Nanobody design against a Streptomyces DUF6303 family protein

A tryptophan in a loop of the target, a DUF6303 family protein from Streptomyces, offers a broad aromatic face to the starting nanobody's CDR3. The site extends from this loop across neighbouring strands to an acidic patch. All structures and binding changes here are computational predictions, not observations.

Target sequence: MSRLEGPREFVAQLSVWEGCWRLYVVVLGSAERWPEFSFGRGLVVPSVQERSRALDRLGYVLADGARWEWSEDSEIPDDPGSPVLLIGSVRVCSRTEAAL

Starting nanobody: QVQLVESGGGSVQAGGSLRLSCAASGSTTRRLDYGWFRQAPGKEREGVAALPYLGSSTYYANSVKGRFTVSLDNAKNTVYLQMNSLKPEDTALYYCAAKRVGRPPASGPSSMQYWGQGTQVTVSA

Folding the sequences together gives this model.
């Protein structure tokens, strides 16, 4: 008899930092650095395919039924005159745990 | 800069309940991922529960699933850990920690940026 648990889900977050889109997986409970990928210079939003390739390099895939969600804020949280910060997020799971 | 202050720790008998609070304050408390961690004597610090800023999923260690619930009161900038059906093995110093969304992880060995001083939970048989 096997114990079947669904893959553990994480949140991946995507935003611009220092002129590059940065993608990282939020691994709360780890004392170590979270997995992170930096896209090349430029402010064009990475395509869904580019984001998926970056996640795969980190060892993650989109969770079943997940889709990218976007929110906006100010780069300086208490300064609404500062540039807009766009934050993407998506539910992901470990590639090995996502395999059947 | 963000300061985190935990409260609500104490002593309780096995089977009892406690609610921990983590009040966040400082120049801005927006866009924070929150986590609860604990450390028992002689053991490594471990993650207990987490509340990401974005997404709907909360995270729990397997040892606490179904017994602990993490939540956020935005009006009070306070994160809660409701601990039910407590066991002696839950005895530990409990820490609240946070990381700001929209920044990459810190350059040090830990991705969490802000830590509270901890609140003691002791569960007697």
């Amino acid at each position: 008899m096997s114990r079947l648990e669904g893959p553990r889900e994480f949140v991946a977050q995507l935003s611009v930092w220092e002129g590059c889109w940065r993608l990282y997986v939020v691994v709360l409970g780890s004392a170590e650095r979270w997995p992170e990928f930096s896209f090349g210079r430029g402010l064009v939003v990475p395509s869904v395919q580019e984001r998926s390739r970056a996640l795969d390099r980190l060892g993650y895939v989109l969770a079943d039924g997940a889709r990218w969600e976007w929110s906006e804020d100010s780069e300086i949280p208490d300064d609404p005159g500062s540039p807009v910060l766009l934050i993407g997020s998506v539910r992901v799971c470990s590639r090995t745990e996502a395999a059947l | 800069q963000v300061q985190l202050v935990e409260s609500g720790g104490g002593s309780v008998q096995a089977g009892g309940s406690l609610r921990l609070s983590c009040a966040a304050s400082g120049s801005t408390t927006r866009r924070l991922d929150y986590g609860w961690f604990r450390q028992a004597p002689g053991k490594e610090r471990e993650g207990v529960a987490a509340l990401p800023y974005l997404g709907s999923s909360t995270y729990y260690a397997n040892s606490v699933k179904g017994r602990f619930t993490v939540s956020l009161d935005n009006a009070k900038n306070t994160v809660y850990l409701q601990m039910n059906s407590l066991k002696p093995e839950d005895t530990a110093l409990y820490y609240c920690a946070a990381k700001r969304v929209g920044r990459p992880p810190a350059s040090g060995p830990s991705s969490m940026q802000y830590w509270g001083q901890g609140t003691q939970v002791t569960v007697s048989a």

Numbering is sequential along each chain. Every mutation is in the binder, and each step is compared with the baseline, the best design so far.

1. Ala50Ile/Tyr59Lys/Pro105Ile has a far looser predicted hold on the target than the starting design. Originally, binder Ala50 rests on target Leu28, binder Tyr59 hydrogen-bonds to the backbone of target Glu9, and binder Pro105 lies against target Tyr24 and Trp34. The variant cannot be placed reliably, so no single mutation can be blamed. The start remains the baseline.

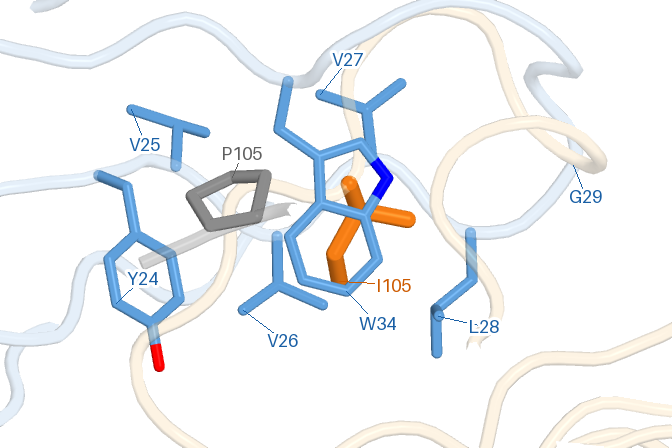
Pro105Ile laid onto the earlier pose, with the old side chain gray, the new one orange, and target Tyr24, Leu28, Trp34 and neighbours blue. Only one of the repeated predictions is pictured each time, with dashes for its possible hydrogen bonds; the description keeps to bonds found in a majority of the models.

2. Asp33Asn is predicted to make the binder more potent at binding than the baseline. The aspartate only grazes the target, whereas the asparagine hydrogen-bonds to target Gln13 and Tyr24. A neutral amide, able to donate as well as accept hydrogen bonds, plausibly suits this uncharged surface better. A few CDR3 contacts lapse, but binder Gly108 gains a backbone bond to target Arg33. The mutation is carried forward.

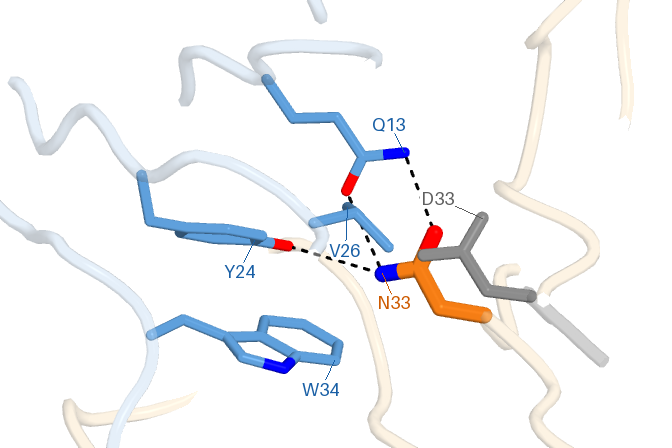
Asp33Asn with target Gln13, Tyr24, Val26 and Trp34.

3. With Gly108Trp in place, modelled engagement is worse than the baseline's. The indole reaches target Leu28, Gly29 and Ser30, but the backbone bond to target Arg33 goes and the pose shifts. Binder Arg30 and Arg31 lose their salt bridges to target Asp73, which may outweigh the added packing. Glycine stays.

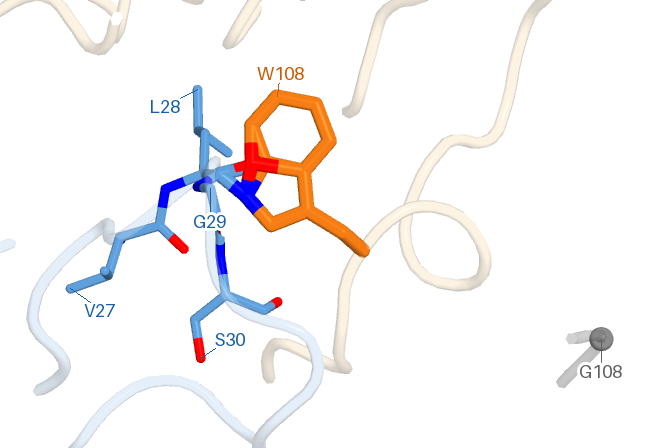
Gly108Trp with target Val27 through Ser30, the old binder laid onto the new pose.

4. Per the model, Gly108Glu probably impairs recognition severely. The glutamate merely brushes target Arg33, forming no salt bridge, and the backbone bond is lost. Since both an aromatic and an acidic replacement fare poorly, this position may need glycine's small size or backbone freedom. The baseline stands.

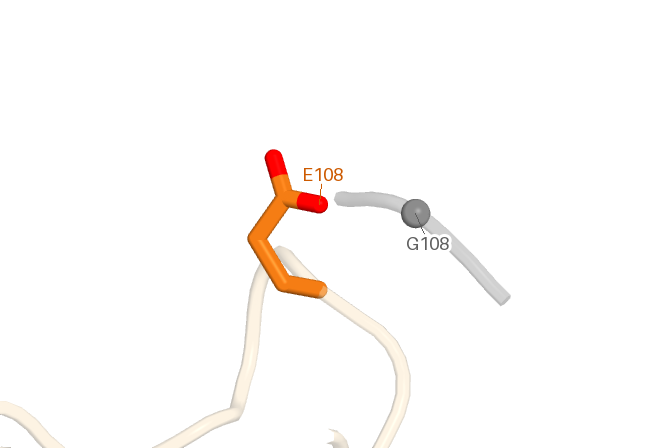
Gly108Glu, the old binder laid onto the new pose, with no target residue near enough to draw.

5. Judged against the baseline, Thr28Ile/Tyr59Val has a much looser computed hold. In the baseline, binder Thr28 meets target Pro77, while binder Tyr59 lies on target Leu28 and bonds to the backbone of target Val26. Valine lacks tyrosine's reach and hydroxyl, but without a dependable pose the cause stays uncertain. Neither mutation is kept.

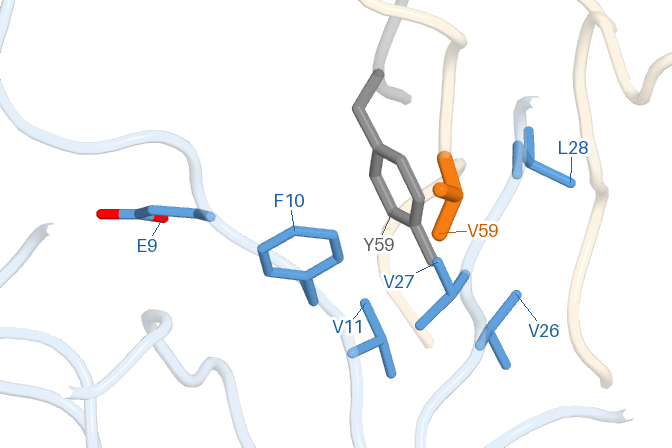
Tyr59Val with target Glu9 through Val11 and Val26 through Leu28.

6. Lys99Phe/Ala106Ser is expected to make binding far more potent than the baseline's. Binder Lys99 lies against target Tyr24 and Trp34; the phenylalanine instead covers target Val26, Leu28 and Trp34, a hydrophobic patch that likely prefers a ring to a charge. Binder position 106 trades a backbone bond to target Arg33 for backbone and side-chain bonds to target Glu36. The pose shifts, bringing binder Phe37 and Gly47 to target Gly29, and binder Tyr53 to target Val11. The contributions cannot be separated, and both mutations join the baseline.

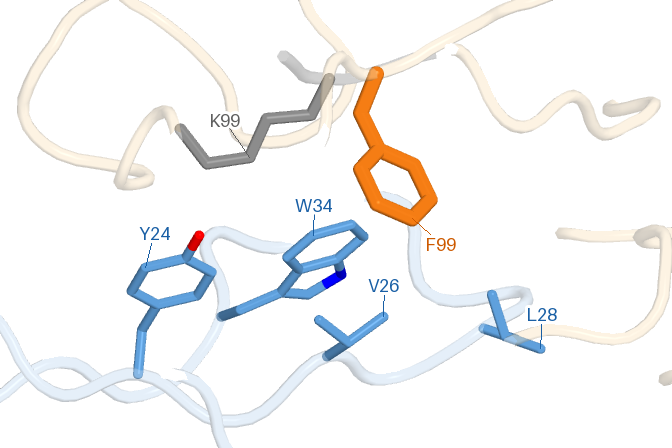
Lys99Phe with target Tyr24, Val26, Leu28 and Trp34.

7. With Leu51Arg/Tyr59Ser/Arg103Tyr, predicted engagement is far worse than the baseline's. Serine gives up the tyrosine's packing against target Arg8, Leu28 and Gly29. Binder Tyr103 only skims target Trp17, where arginine rests in the baseline, and binder Arg51 finds no lasting partner. The binder moves and sheds framework contacts. Lost packing may explain the result, and the set is dropped.

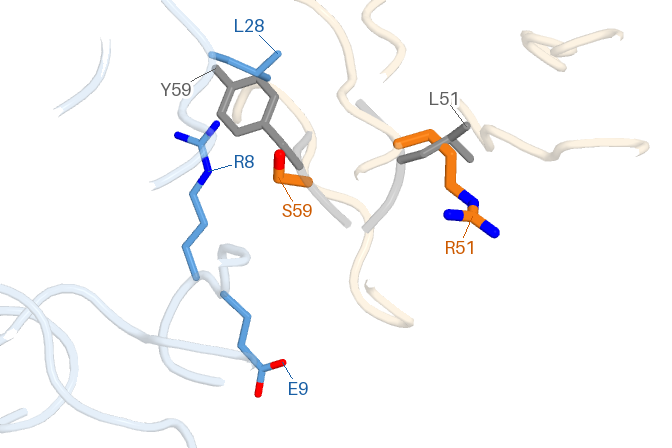
Tyr59Ser and Leu51Arg with target Arg8, Glu9 and Leu28, the old binder laid onto the new pose.

8. Arg100Leu/Met112Tyr/Gln113Asn probably enhances recognition, according to the model. The leucine settles against target Pro77, which the arginine hardly reaches. The tyrosine keeps methionine's contact with target Trp34 and adds a hydrogen bond to the backbone of target Gly29. Binder position 113 has no stable contact before or after. The nonpolar packing and added bond are plausible contributors, though neither is isolated. All three mutations are carried forward.

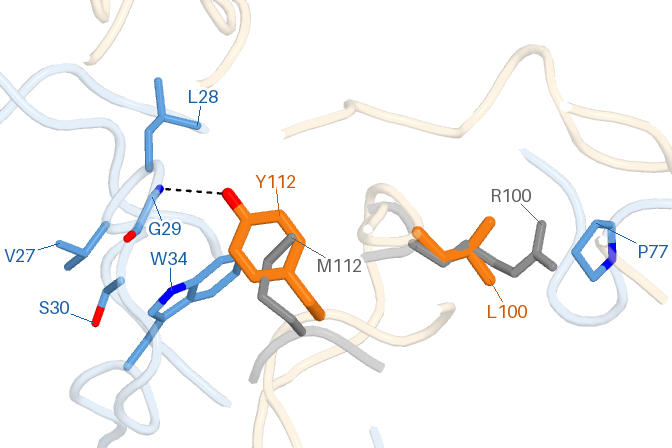
Met112Tyr and Arg100Leu with target Val27 through Ser30, Trp34 and Pro77.

9. Ser106Pro has a looser predicted hold than the baseline. Proline has neither a hydroxyl nor a backbone NH, and the bonds to target Glu36 disappear. Binder Pro105 also leaves target Trp34, and binder Ser107 leaves target Trp17. New bonds to the backbone of target Ala31 through Arg33 apparently do not compensate. Serine stays.

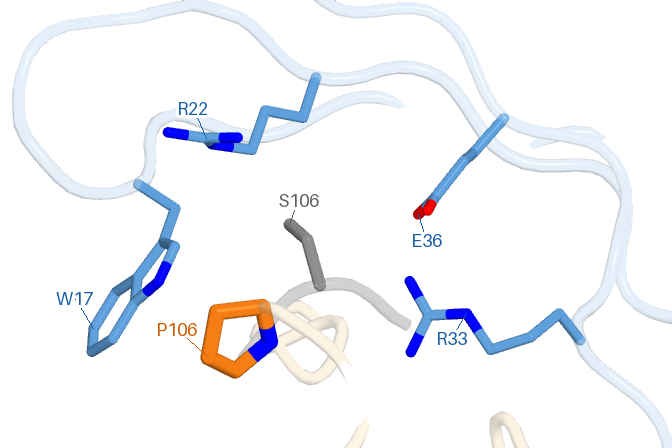
Ser106Pro with target Trp17, Arg22, Arg33 and Glu36.

10. Ser106Tyr/Gly108Asp may render binding far less potent than the baseline's, by the model's estimate. The original residues hydrogen-bond to target Glu36 and Arg33, respectively. No trustworthy pose emerges, so crowding by the larger side chains is only a guess, though it fits the earlier single mutations at these positions. Both are discarded.

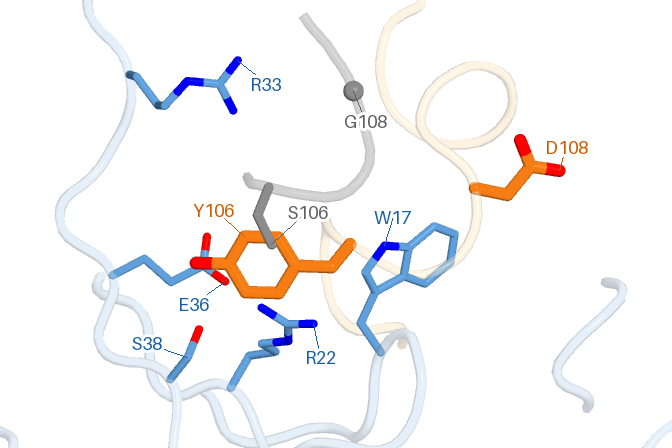
Ser106Tyr/Gly108Asp laid onto the earlier pose, with target Trp17, Arg22, Arg33, Glu36 and Ser38.

11. With Asn33Thr/Phe99His/Gly108Asn in place, computed engagement falls far below the baseline's. Histidine keeps target Trp34 but loses target Val26 and Leu28. Binder position 33, by now only marginally in contact, loses touch, while binder Asn108 retains the backbone bond to target Arg33. A smaller, more polar ring may cover the hydrophobic patch poorly, but the other mutations could also contribute. None is kept.

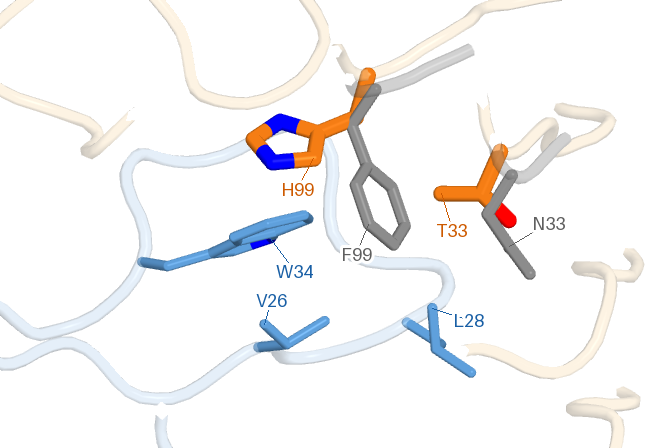
Phe99His and Asn33Thr with target Val26, Leu28 and Trp34.

12. Per the model, Thr28Phe/Pro52Tyr probably impairs recognition. Binder position 28 meets target Pro77 either way. Unlike the proline, binder Tyr52 spreads over target Val11, Gln13, Val26 and Leu28 and bonds to that glutamine. However, binder Tyr53 loses its own contacts with target Gln13 and Val26, so the new ring seems to displace a well-placed neighbour. The baseline is unchanged.

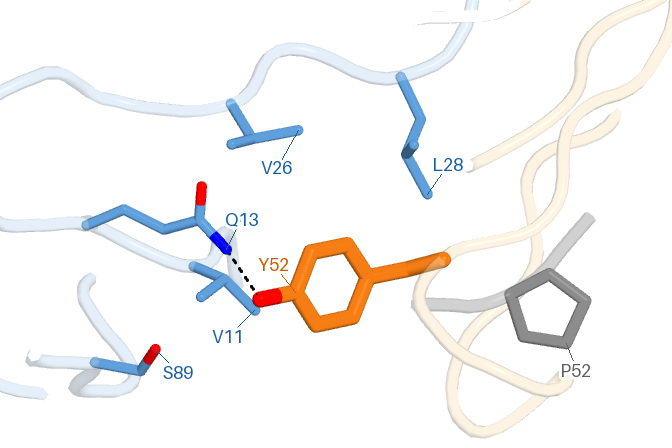
Pro52Tyr with target Val11, Gln13, Val26, Leu28 and Ser89.

13. Against the baseline, Pro105Val/Ser106Pro/Pro109Gly has a far looser modelled hold. Valine keeps much of the proline's packing but misses target Trp34. Binder position 106 swaps its bonds to target Glu36 for a backbone bond to target Arg33, and binder Gly109 makes only glancing contact. Binder Tyr53 again loses target Gln13 and Val26. Relocating prolines may alter the shape of CDR3, and the set is dropped.

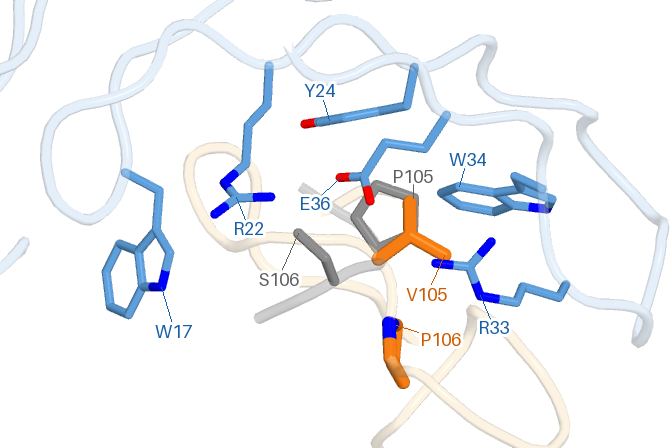
Pro105Val and Ser106Pro with target Trp17, Arg22, Tyr24, Arg33, Trp34 and Glu36.

14. Ser56Gly is predicted to leave binding about as potent as the baseline's. Serine hydrogen-bonds to the backbone of target Glu9 and Val11, and glycine has no persistent contact. Those bonds seem to add little, perhaps because water can replace them. The baseline keeps serine.

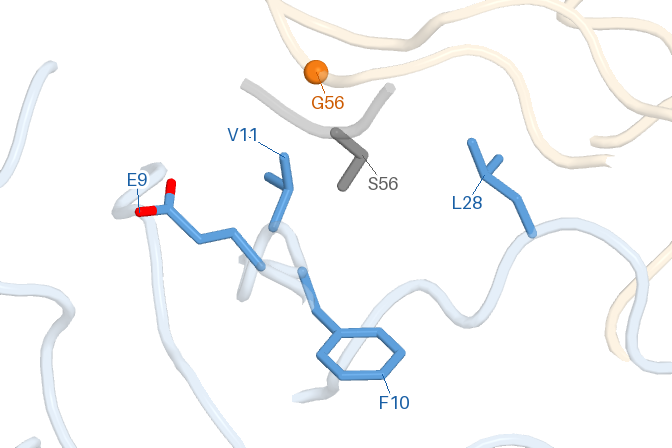
Ser56Gly with target Glu9, Phe10, Val11 and Leu28.

15. With Arg31Tyr/Gly102Val/Ser107Asp, the target is expected to be engaged far worse than by the baseline. Tyrosine reaches target Leu85 and Ile87 but reduces the salt bridge with target Asp73 to a hydrogen bond. Valine meets target Ile87 and loses glycine's backbone bond to target Ser15, while binder position 107 leaves target Trp17 for Arg33. The pose shifts, and the new contacts appear not to repay the old. None of the mutations is retained.

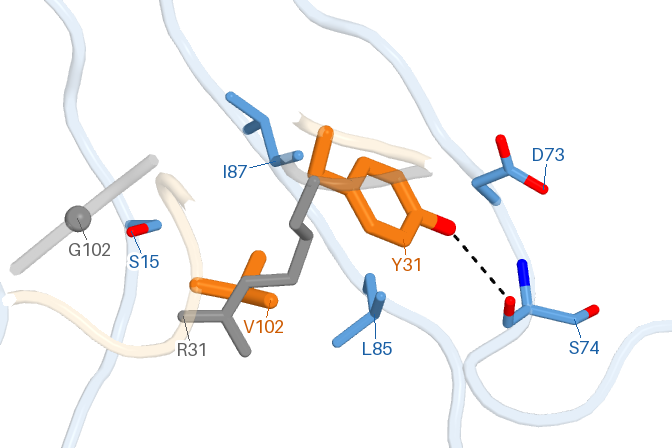
Arg31Tyr and Gly102Val with target Ser15, Asp73, Ser74, Leu85 and Ile87, the old binder laid onto the new pose.

16. Phe99Val/Gly102Asn/Gly108Gln probably impairs recognition greatly, in the model. It removes the ring covering target Val26, Leu28 and Trp34, along with glycines whose backbones bond to target Ser15 and Arg33. The variant's placement is too uncertain for contacts to explain the result, and the baseline stands.

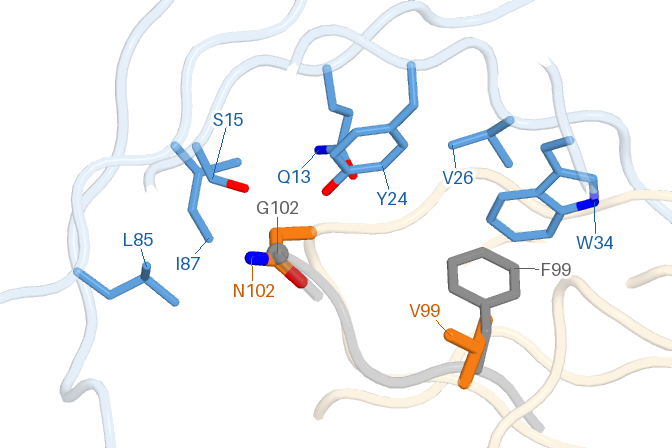
Gly102Asn and Phe99Val laid onto the earlier pose, with target Gln13, Ser15, Tyr24, Val26, Trp34, Leu85 and Ile87.

The best design comes from step 8 and carries Asp33Asn/Lys99Phe/Arg100Leu/Ala106Ser/Met112Tyr/Gln113Asn. It is predicted to bind far better than the start, with a confidently modelled interface.

Final nanobody: QVQLVESGGGSVQAGGSLRLSCAASGSTTRRLNYGWFRQAPGKEREGVAALPYLGSSTYYANSVKGRFTVSLDNAKNTVYLQMNSLKPEDTALYYCAAFLVGRPPSSGPSSYNYWGQGTQVTVSA

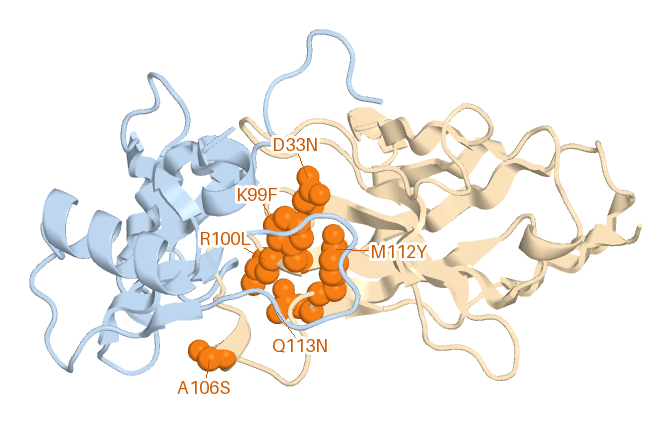
The final complex, with the target pale blue, the binder pale orange and side chains that differ from the start as orange spheres.

The predictions favor a binder that covers target Val26, Leu28 and Trp34 with a nonpolar ring at position 99 and offers target Glu36 a small hydrogen-bond donor, serine, at 106. They also favor binder Tyr112 against target Trp34 and binder Leu100 against target Pro77, although all these gains come from combined mutations. At binder position 33, asparagine is preferred to aspartate in the starting context. Supporting contacts come from binder Arg30 and Arg31 at target Asp73, binder Tyr53 and Tyr59 around target Leu28, and binder Pro104 and Pro105 against the target's aromatic residues.

The predictions disfavor replacing binder Gly108, putting proline at 106, and crowding binder Tyr53 with another ring. Combinations that replace binder Phe99, Tyr59, Pro105 or Gly102 also fare badly, whereas binder Ser56 appears dispensable. Added contacts tend not to help when they cost the binder its salt bridges, aromatic packing or CDR3 hydrogen bonds.